User: What is the target?

Reply: It is DksA, a bacterial transcription factor that binds RNA polymerase.

User: Here it is, with a 63-residue minibinder to start from.

Target: MSRASLSLLDLAGVKPYQMKKDEEYMNEEQILHFRKILNAWHEQIVEEASRTVAHMQDEVTNFPDPADRATQEEEFSLELRNRDRERKLMKKIEATLKKLDTDDFGYCDCCGEEIGIRRLEARPTADLCIDCKTLAEIREKQVAG

Starting binder: DDEDDEEEEEEEEERRERRLKEIEALLEEAASIFKEKGGKPTSDDMDKAVKLLKRIYKILKAQ

Co-folded model of the target and the binder:
């Protein structure tokens, strides 16, 4: 389990999911667990974006200063890349939330097998099981190489 | 002369003020997206915010 998955669990205020005896995969309790994680993650991204914009508003008088121009352009370019990455991540989270609503969540898009609770806690937007993900990465290297 | 230098400094300051006002307006528009009424921001709202930040970046580079 990666440290990123522990951070998402802490953010959502949940503990790692403990399987019960003979529990069905992706039952109501498991779906609720992942809905909490995905909603908390989405909210965190929005809050970070809002704070960044507010911080920029407070410092706007420094942006057009010619003496600091190169530093400001570099800082702003980095923020733009971060916000674009967050935008793409928000789209993935929103798509995953739709899967939770339609009972499609938790199954590999390629082979239909269970992705697994531990893998999903580490990567809640995963859409391939580990085997299919590995094969896809091998194919990408062969085509690129 | 000195009069030409003063005119250039005044024009440069006016351009600086225009850029500041434009950037402030774009940041206020971006901030309003996150203060939304009636719902939580979505990836579409983030698309709008990124476009506004791109316009600010273009103003910063247009020197």
């Amino acid at each position: 389990m990666s440290r990123a998955s522990l951070s998402l669990l802490d953010l959502a205020g949940v503990k790692p999911y403990q399987m019960k005896k003979d529990e069905e995969y992706m039952n109501e309790e498991q779906i609720l667990h992942f809905r909490k994680i995905l909603n908390a993650w989405h909210e965190q991204i929005v809050e970070e974006a809002s704070r960044t914009v507010a911080h920029m508003q407070d410092e706007v008088t420094n942006f057009p200063d010619p003496a600091d121009r190169a530093t400001q352009e570099e800082e702003f370019s980095l923020e733009l890349r971060n916000r674009d990455r967050e935008r793409k991540l928000m789209k993935k989270i929103e798509a995953t939330l739709k899967k939770l609503d339609t009972d499609d969540f938790g199954y590999c898009d390629c082979c239909g097998e269970e992705i697994g609770i531990r893998r999903l806690e580490a990567r809640p937007t995963a859409d391939l099981c580990i085997d299919c993900k590995t094969l896809a990465e091998i194919r990408e290297k062969q085509v690129a190489g | 002369d000195d009069e030409d230098d003063e005119e250039e400094e005044e024009e440069e300051e006016e351009r600086r003020e225009r850029r500041l006002k434009e950037i402030e307006a774009l940041l206020e528009e971006a901030a309003s997206i996150f203060k939304e009424k009636g719902g939580k921001p979505t990836s579409d709202d983030m698309d709008k915010a990124v476009k506004l930040l791109k316009r600010i970046y273009k103003i910063l580079k247009a020197q």

Where is the site?

Reply: It lies along helical stretches of the target between His42 and Glu94, taking in a loop at Pro64. Nonpolar side chains such as Val53, Met56, Val60 and Phe76 sit alongside charged ones such as Arg87, Lys91 and Glu94. The binder presents two helices joined by a loop. All structures here are computed, and each binding verdict is a prediction drawn from a modeled interface, not a measurement.

User: What does L60R do, late in the binder's second helix?

Reply: Predicted binding is about the same. Leucine lies against the target's Phe63 and Phe76. Arginine keeps Phe76 and exchanges Phe63 for a hydrogen bond to Gln72, apparently an even trade. The starting design remains the current lead.

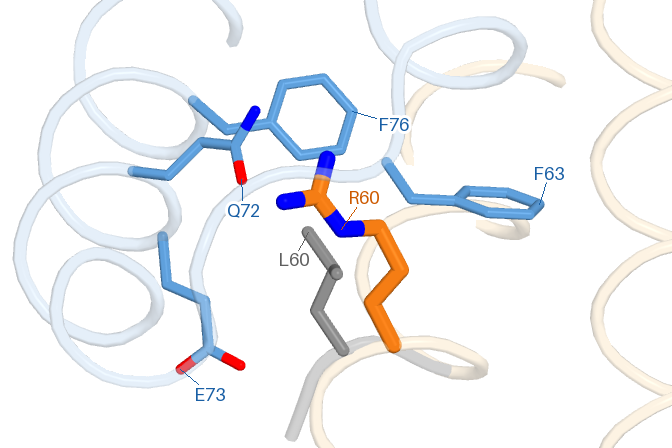
L60R with target Phe63, Gln72, Glu73 and Phe76, showing the old side chain in gray, the new in orange and the target's residues in blue. Here and below, any dashes link polar atoms that lie close in one sampled model; the text goes by what most predictions agree on, which may be fewer bonds.

User: And R16Q/I23M, in the first helix?

Reply: This candidate is predicted to bind about as tightly, and is not kept. Position 16 moves from the target's Pro64 to Arg69, while methionine at 23 retains target Val60 but loses Phe63.

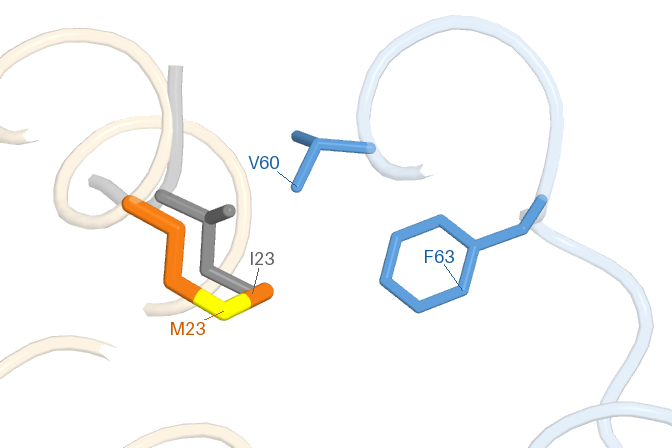
I23M beside target Val60 and Phe63.

User: How does E28Q/L53V fare, with an edit in each helix?

Reply: It is predicted to bind more weakly. Gln28 preserves the hydrogen bond to the target's Gln57, while the shorter side chain at binder position 53 leaves target Phe76 and Arg83 for Leu80. Valine may fill that space less well, though the edits are not separated.

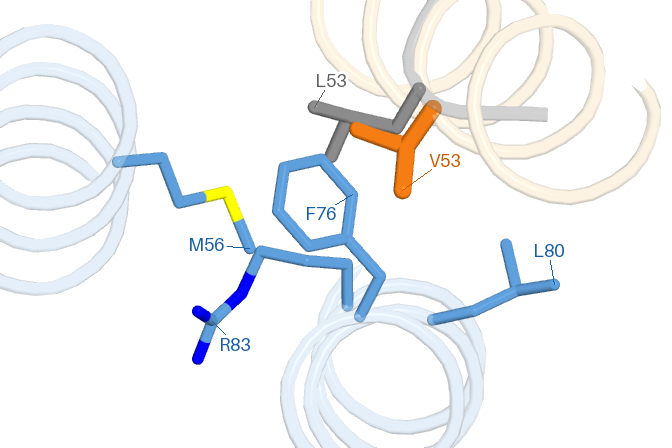
L53V with target Met56, Phe76, Leu80 and Arg83.

User: What about L27D/L60I?

Reply: The pair is predicted to bind far more weakly, with no reliable bound structure. In the current lead, first-helix Leu27 rests on the target's Met56, Gln57 and Val60. Burying a charge there is the likelier problem, since binder position 60 tolerates even arginine, but isoleucine could contribute.

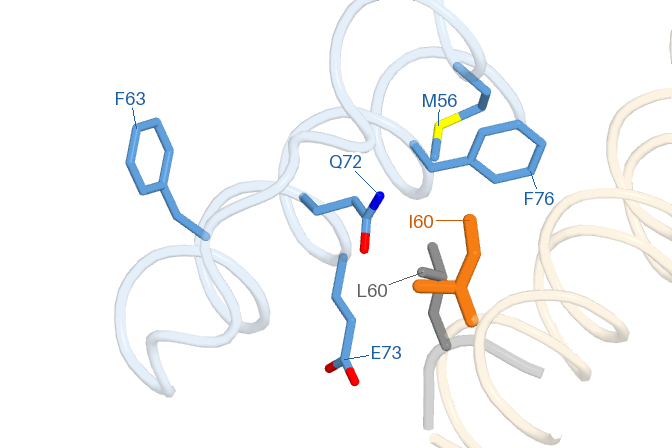
L60I with target Met56, Phe63, Gln72, Glu73 and Phe76.

User: What happens with P41A, in the connecting loop?

Reply: The candidate is predicted to bind more tightly and becomes the current lead. Proline and alanine both touch the target's Val46, so the contacts do not explain the gain. Removing proline's ring may let the loop settle more comfortably.

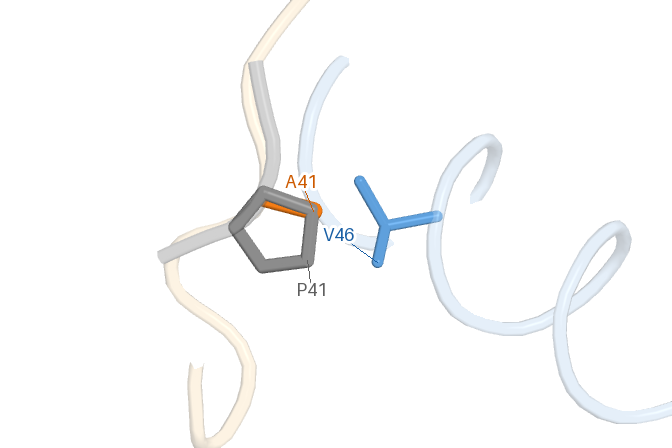
P41A next to target Val46.

User: And L60V on that background?

Reply: Predicted binding hardly changes, so leucine stays. Valine keeps the target's Glu73 but gives up Phe63 and Phe76, while the binder's Leu53 picks up target Met56. Those aromatic contacts seem dispensable at this position.

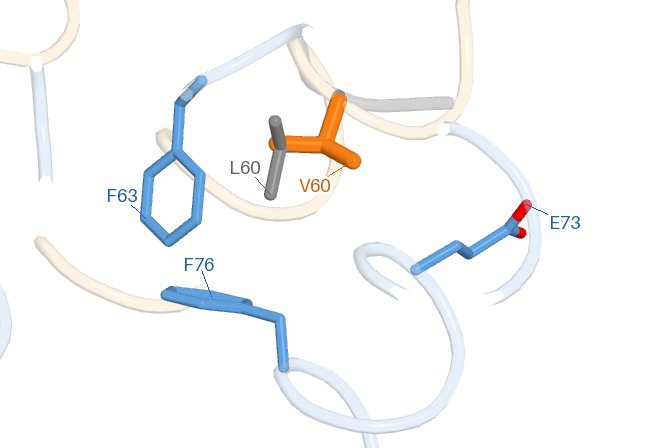
L60V with target Phe63, Glu73 and Phe76.

User: What about the combination E28N/L60V?

Reply: It is predicted to bind much like the current lead, which stands. Asn28 still hydrogen-bonds to the target's Gln57, suggesting that a neutral polar group can do glutamate's job. The binder's Val60 here meets target Gln72, Glu73 and Phe76, without Phe63.

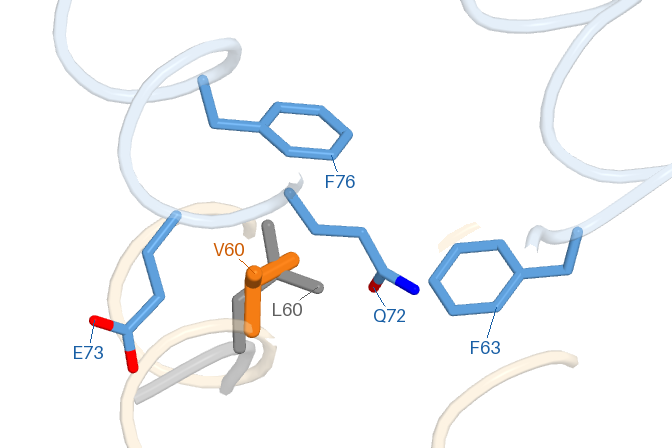
L60V with target Phe63, Gln72, Glu73 and Phe76.

User: What does R16W do?

Reply: It makes no real difference to predicted binding and is set aside. Arginine only grazes the target's Pro64 and Pro66. Tryptophan lies against target Arg69 instead, a contact that apparently adds little at this edge of the site.

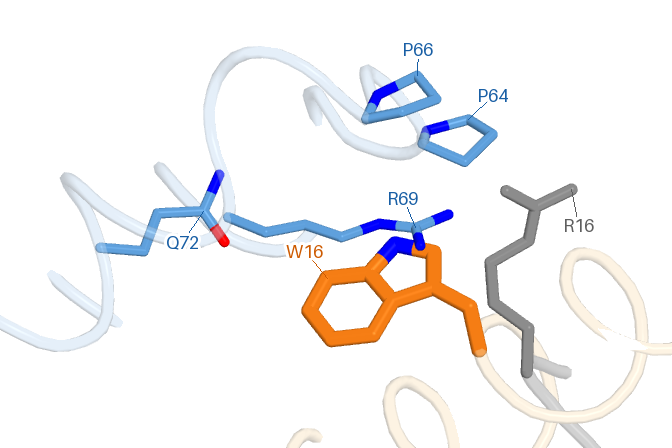
R16W near target Pro64, Pro66, Arg69 and Gln72.

User: How about M46K, early in the second helix?

Reply: This one is predicted to bind far more weakly, and no trustworthy placement emerges. The binder's Met46 nestles among the target's Ala49, Arg83, Arg87 and Met90. Lysine would probably put a positive charge into a partly nonpolar pocket already flanked by arginines.

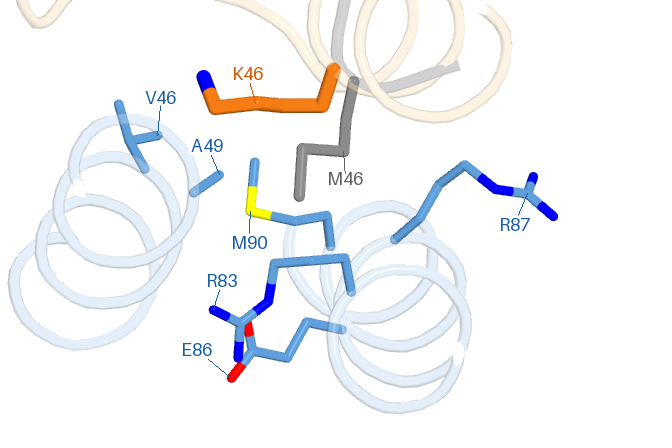
M46K with target Val46, Ala49, Arg83, Glu86, Arg87 and Met90.

User: And E24P/T42I?

Reply: Together they yield a candidate predicted to bind more weakly. Pro24 still touches the target's Val60, and loop residue 42 only skims target His42, Met90 and Glu94 before and after. Elsewhere, the binder loses contacts with target Val53 and Asp84 and gains one with Glu73. Proline may distort the first helix, but neither edit is tested alone.

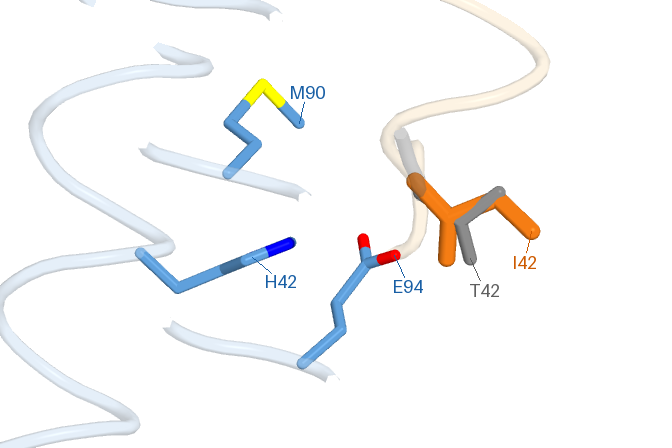
T42I near target His42, Met90 and Glu94.

User: What does Q63R do at the binder's C-terminus?

Reply: Predicted binding stays level, and the edit is dropped. Glutamine scarcely reaches the target's Arg69. Arginine lies against it, makes a backbone hydrogen bond to it and also hydrogen-bonds to target Gln72. Bringing like charges together may cancel those gains.

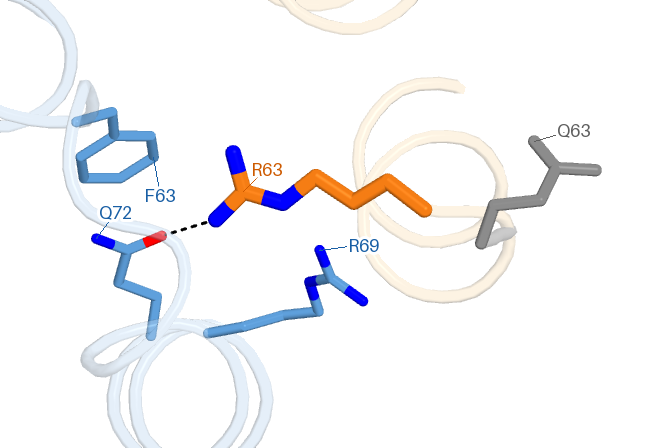
Q63R with target Phe63, Arg69 and Gln72.

User: What about F34M, in the first helix?

Reply: The candidate is predicted to bind more weakly. Phenylalanine covers the target's Ala49, Ser50 and Val53, whereas methionine only brushes Val46, Ala49 and Ser50. The binder also loses Glu28's hydrogen bond and Ala30's contact with target Val53. A broad ring seems to help seat this helix against the target's small side chains.

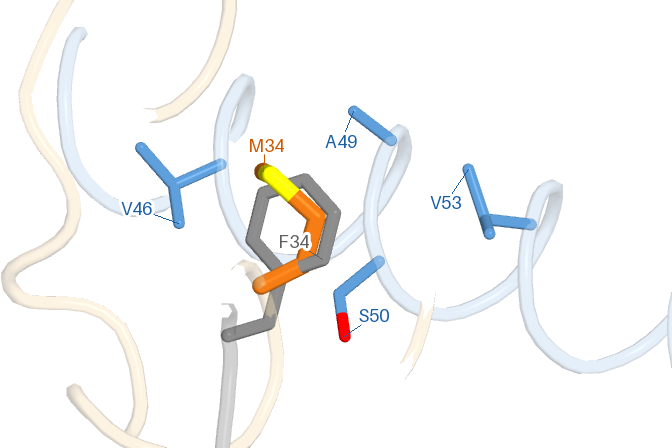
F34M with target Val46, Ala49, Ser50 and Val53.

User: How does L20V/K54Y compare?

Reply: It is predicted to bind about equally well, leaving the current lead in place. Val20, in the first helix, keeps the target's Pro64 but loses Phe63. Tyr54, in the second, leans on target Leu80 just as lysine does.

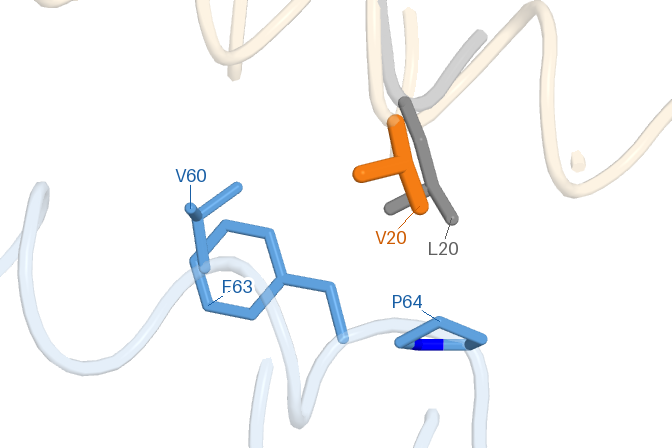
L20V near target Val60, Phe63 and Pro64.

User: And M46F?

Reply: With phenylalanine, the binder is predicted to bind more weakly. The ring keeps the target's Ala49, Arg87 and Met90, loses Arg83, and adds Ile45, Val46 and Glu86. The binder's loop also gains backbone hydrogen bonds to target His42, while its Val50 loses Asp84. Extra contacts need not mean a better fit: the pocket may suit flexible, uncharged methionine better than a rigid ring.

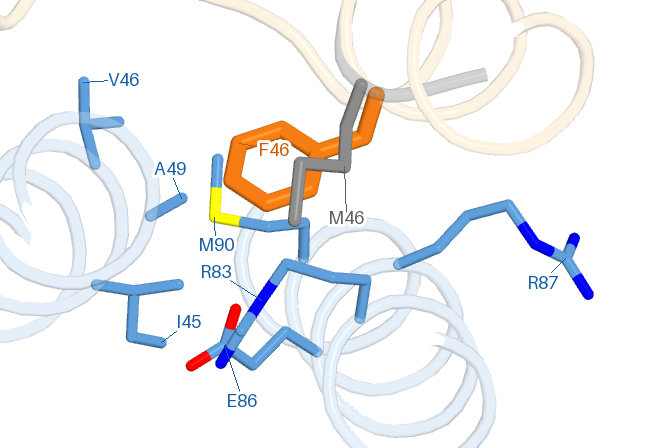
M46F with target Ile45, Val46, Ala49, Arg83, Glu86, Arg87 and Met90.

User: What happens with L27A?

Reply: It is predicted to bind more weakly. Alanine keeps the target's Gln57 but no longer reaches Met56 or Val60, and the binder's nearby Glu24, Glu28 and Ala30 lose contacts too. Together with the aspartate candidate, this suggests that position 27 needs nonpolar bulk.

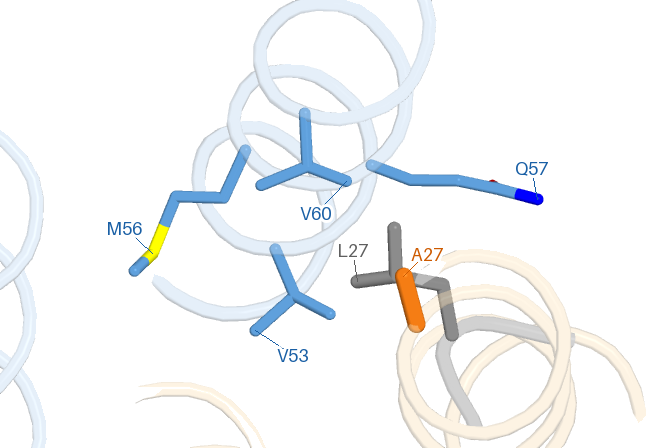
L27A with target Val53, Met56, Gln57 and Val60.

User: What about I56V, in the second helix?

Reply: Predicted binding is essentially unchanged, so it is not adopted. Both side chains touch the target's Phe76, and isoleucine's extra carbon seems unnecessary. Elsewhere, the binder's Phe34 gains target Val46 and its Leu53 loses Arg83.

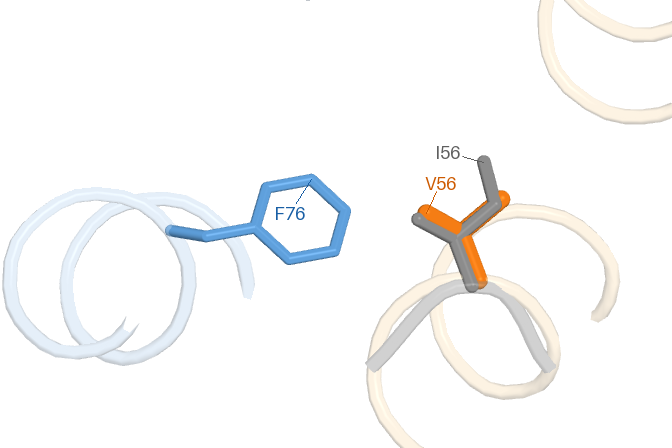
I56V against target Phe76.

User: And R16Q by itself?

Reply: The candidate is predicted to bind no more tightly or weakly than the current lead, which stays. A faint touch on the target's Pro64 and Pro66 gives way to a faint touch on Arg69. As with tryptophan, little seems to depend on this position.

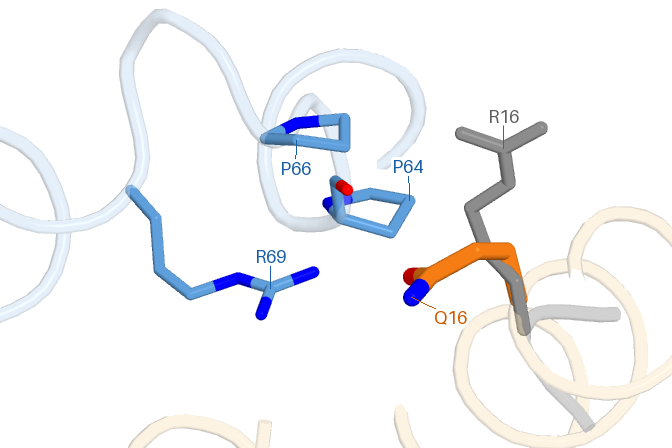
R16Q near target Pro64, Pro66 and Arg69.

User: How does I56V/Y57V fare?

Reply: It is predicted to bind more tightly and takes over as the current lead. The binder's Val56 stays on target Phe76, and its Val57 keeps tyrosine's contacts with Phe76 and Leu80 but drops Ser77. The binder's Leu53 shifts from target Phe76 and Arg83 to Val53 and Met56. Since I56V alone is neutral in the predictions, the gain points to Y57V or the combination. Less bulk may let the second helix sit more snugly.

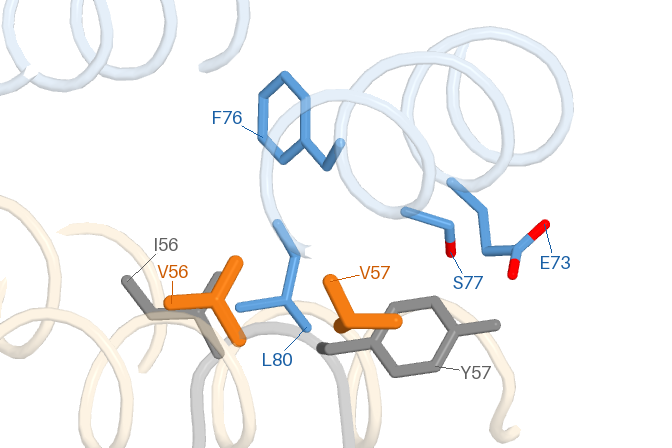
Y57V and I56V with target Glu73, Phe76, Ser77 and Leu80.

User: What about V50K/L53F, also in the second helix?

Reply: This candidate is predicted to bind far more weakly, without a credible bound arrangement. In the current lead, binder Val50 touches the target's Arg83, and binder Leu53 sits on target Val53 and Met56. Lysine could be repelled by the arginine, and phenylalanine could crowd the interface. Either or both may be responsible.

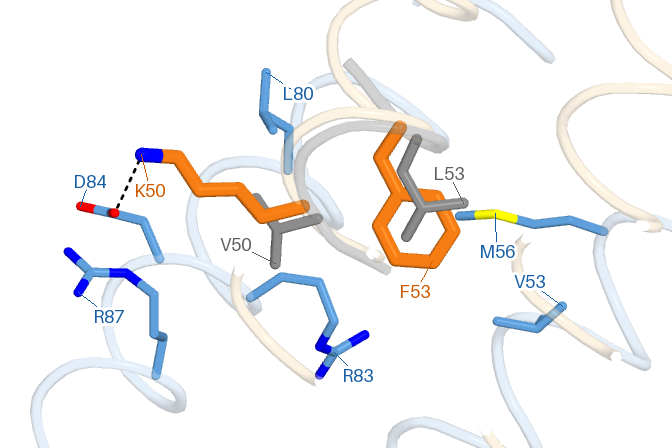
V50K and L53F with target Val53, Met56, Leu80, Arg83, Asp84 and Arg87.

User: Which design is best overall?

Reply: The one carrying P41A/I56V/Y57V. It is predicted to bind far more tightly than the starting binder, and its interface is modeled with confidence.

Final binder: DDEDDEEEEEEEEERRERRLKEIEALLEEAASIFKEKGGKATSDDMDKAVKLLKRVVKILKAQ

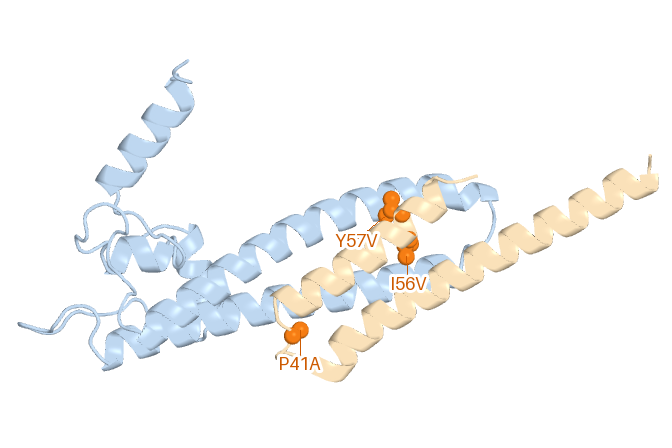
The whole final complex, with the target in pale blue, the binder in pale orange and side chains that differ from the start as orange spheres.

User: So what does this target want from a binder?

Reply: The predictions favor a nonpolar core of well-matched side chains. On the binder, that means Leu27 against target Met56 and Val60, aromatic Phe34 over target Ala49, Ser50 and Val53, and flexible Met46 between target Ala49 and Met90. The binder's Val50 and Leu53 also look worth keeping, though they are changed only in paired edits. Compact side chains are favored at binder positions 41, 56 and 57: alanine by target Val46, and the valine pair by Phe76.

Polar contacts border that core. The binder's Asp47 forms salt bridges with target Arg87 and Lys91, and its Ser43 hydrogen-bonds to Glu94, though neither is tested by an edit. Binder position 28 reaches target Gln57 with either an acid or an amide. Positions 16, 60 and 63 tolerate the replacements tried alone, without a predicted gain.

The predictions argue against shrinking the binder's Leu27, replacing its Phe34 with methionine, or putting lysine or phenylalanine at 46. On the less certain evidence of paired edits, they also disfavor a charge at 27 or 50, valine or phenylalanine at 53, and proline within the first helix.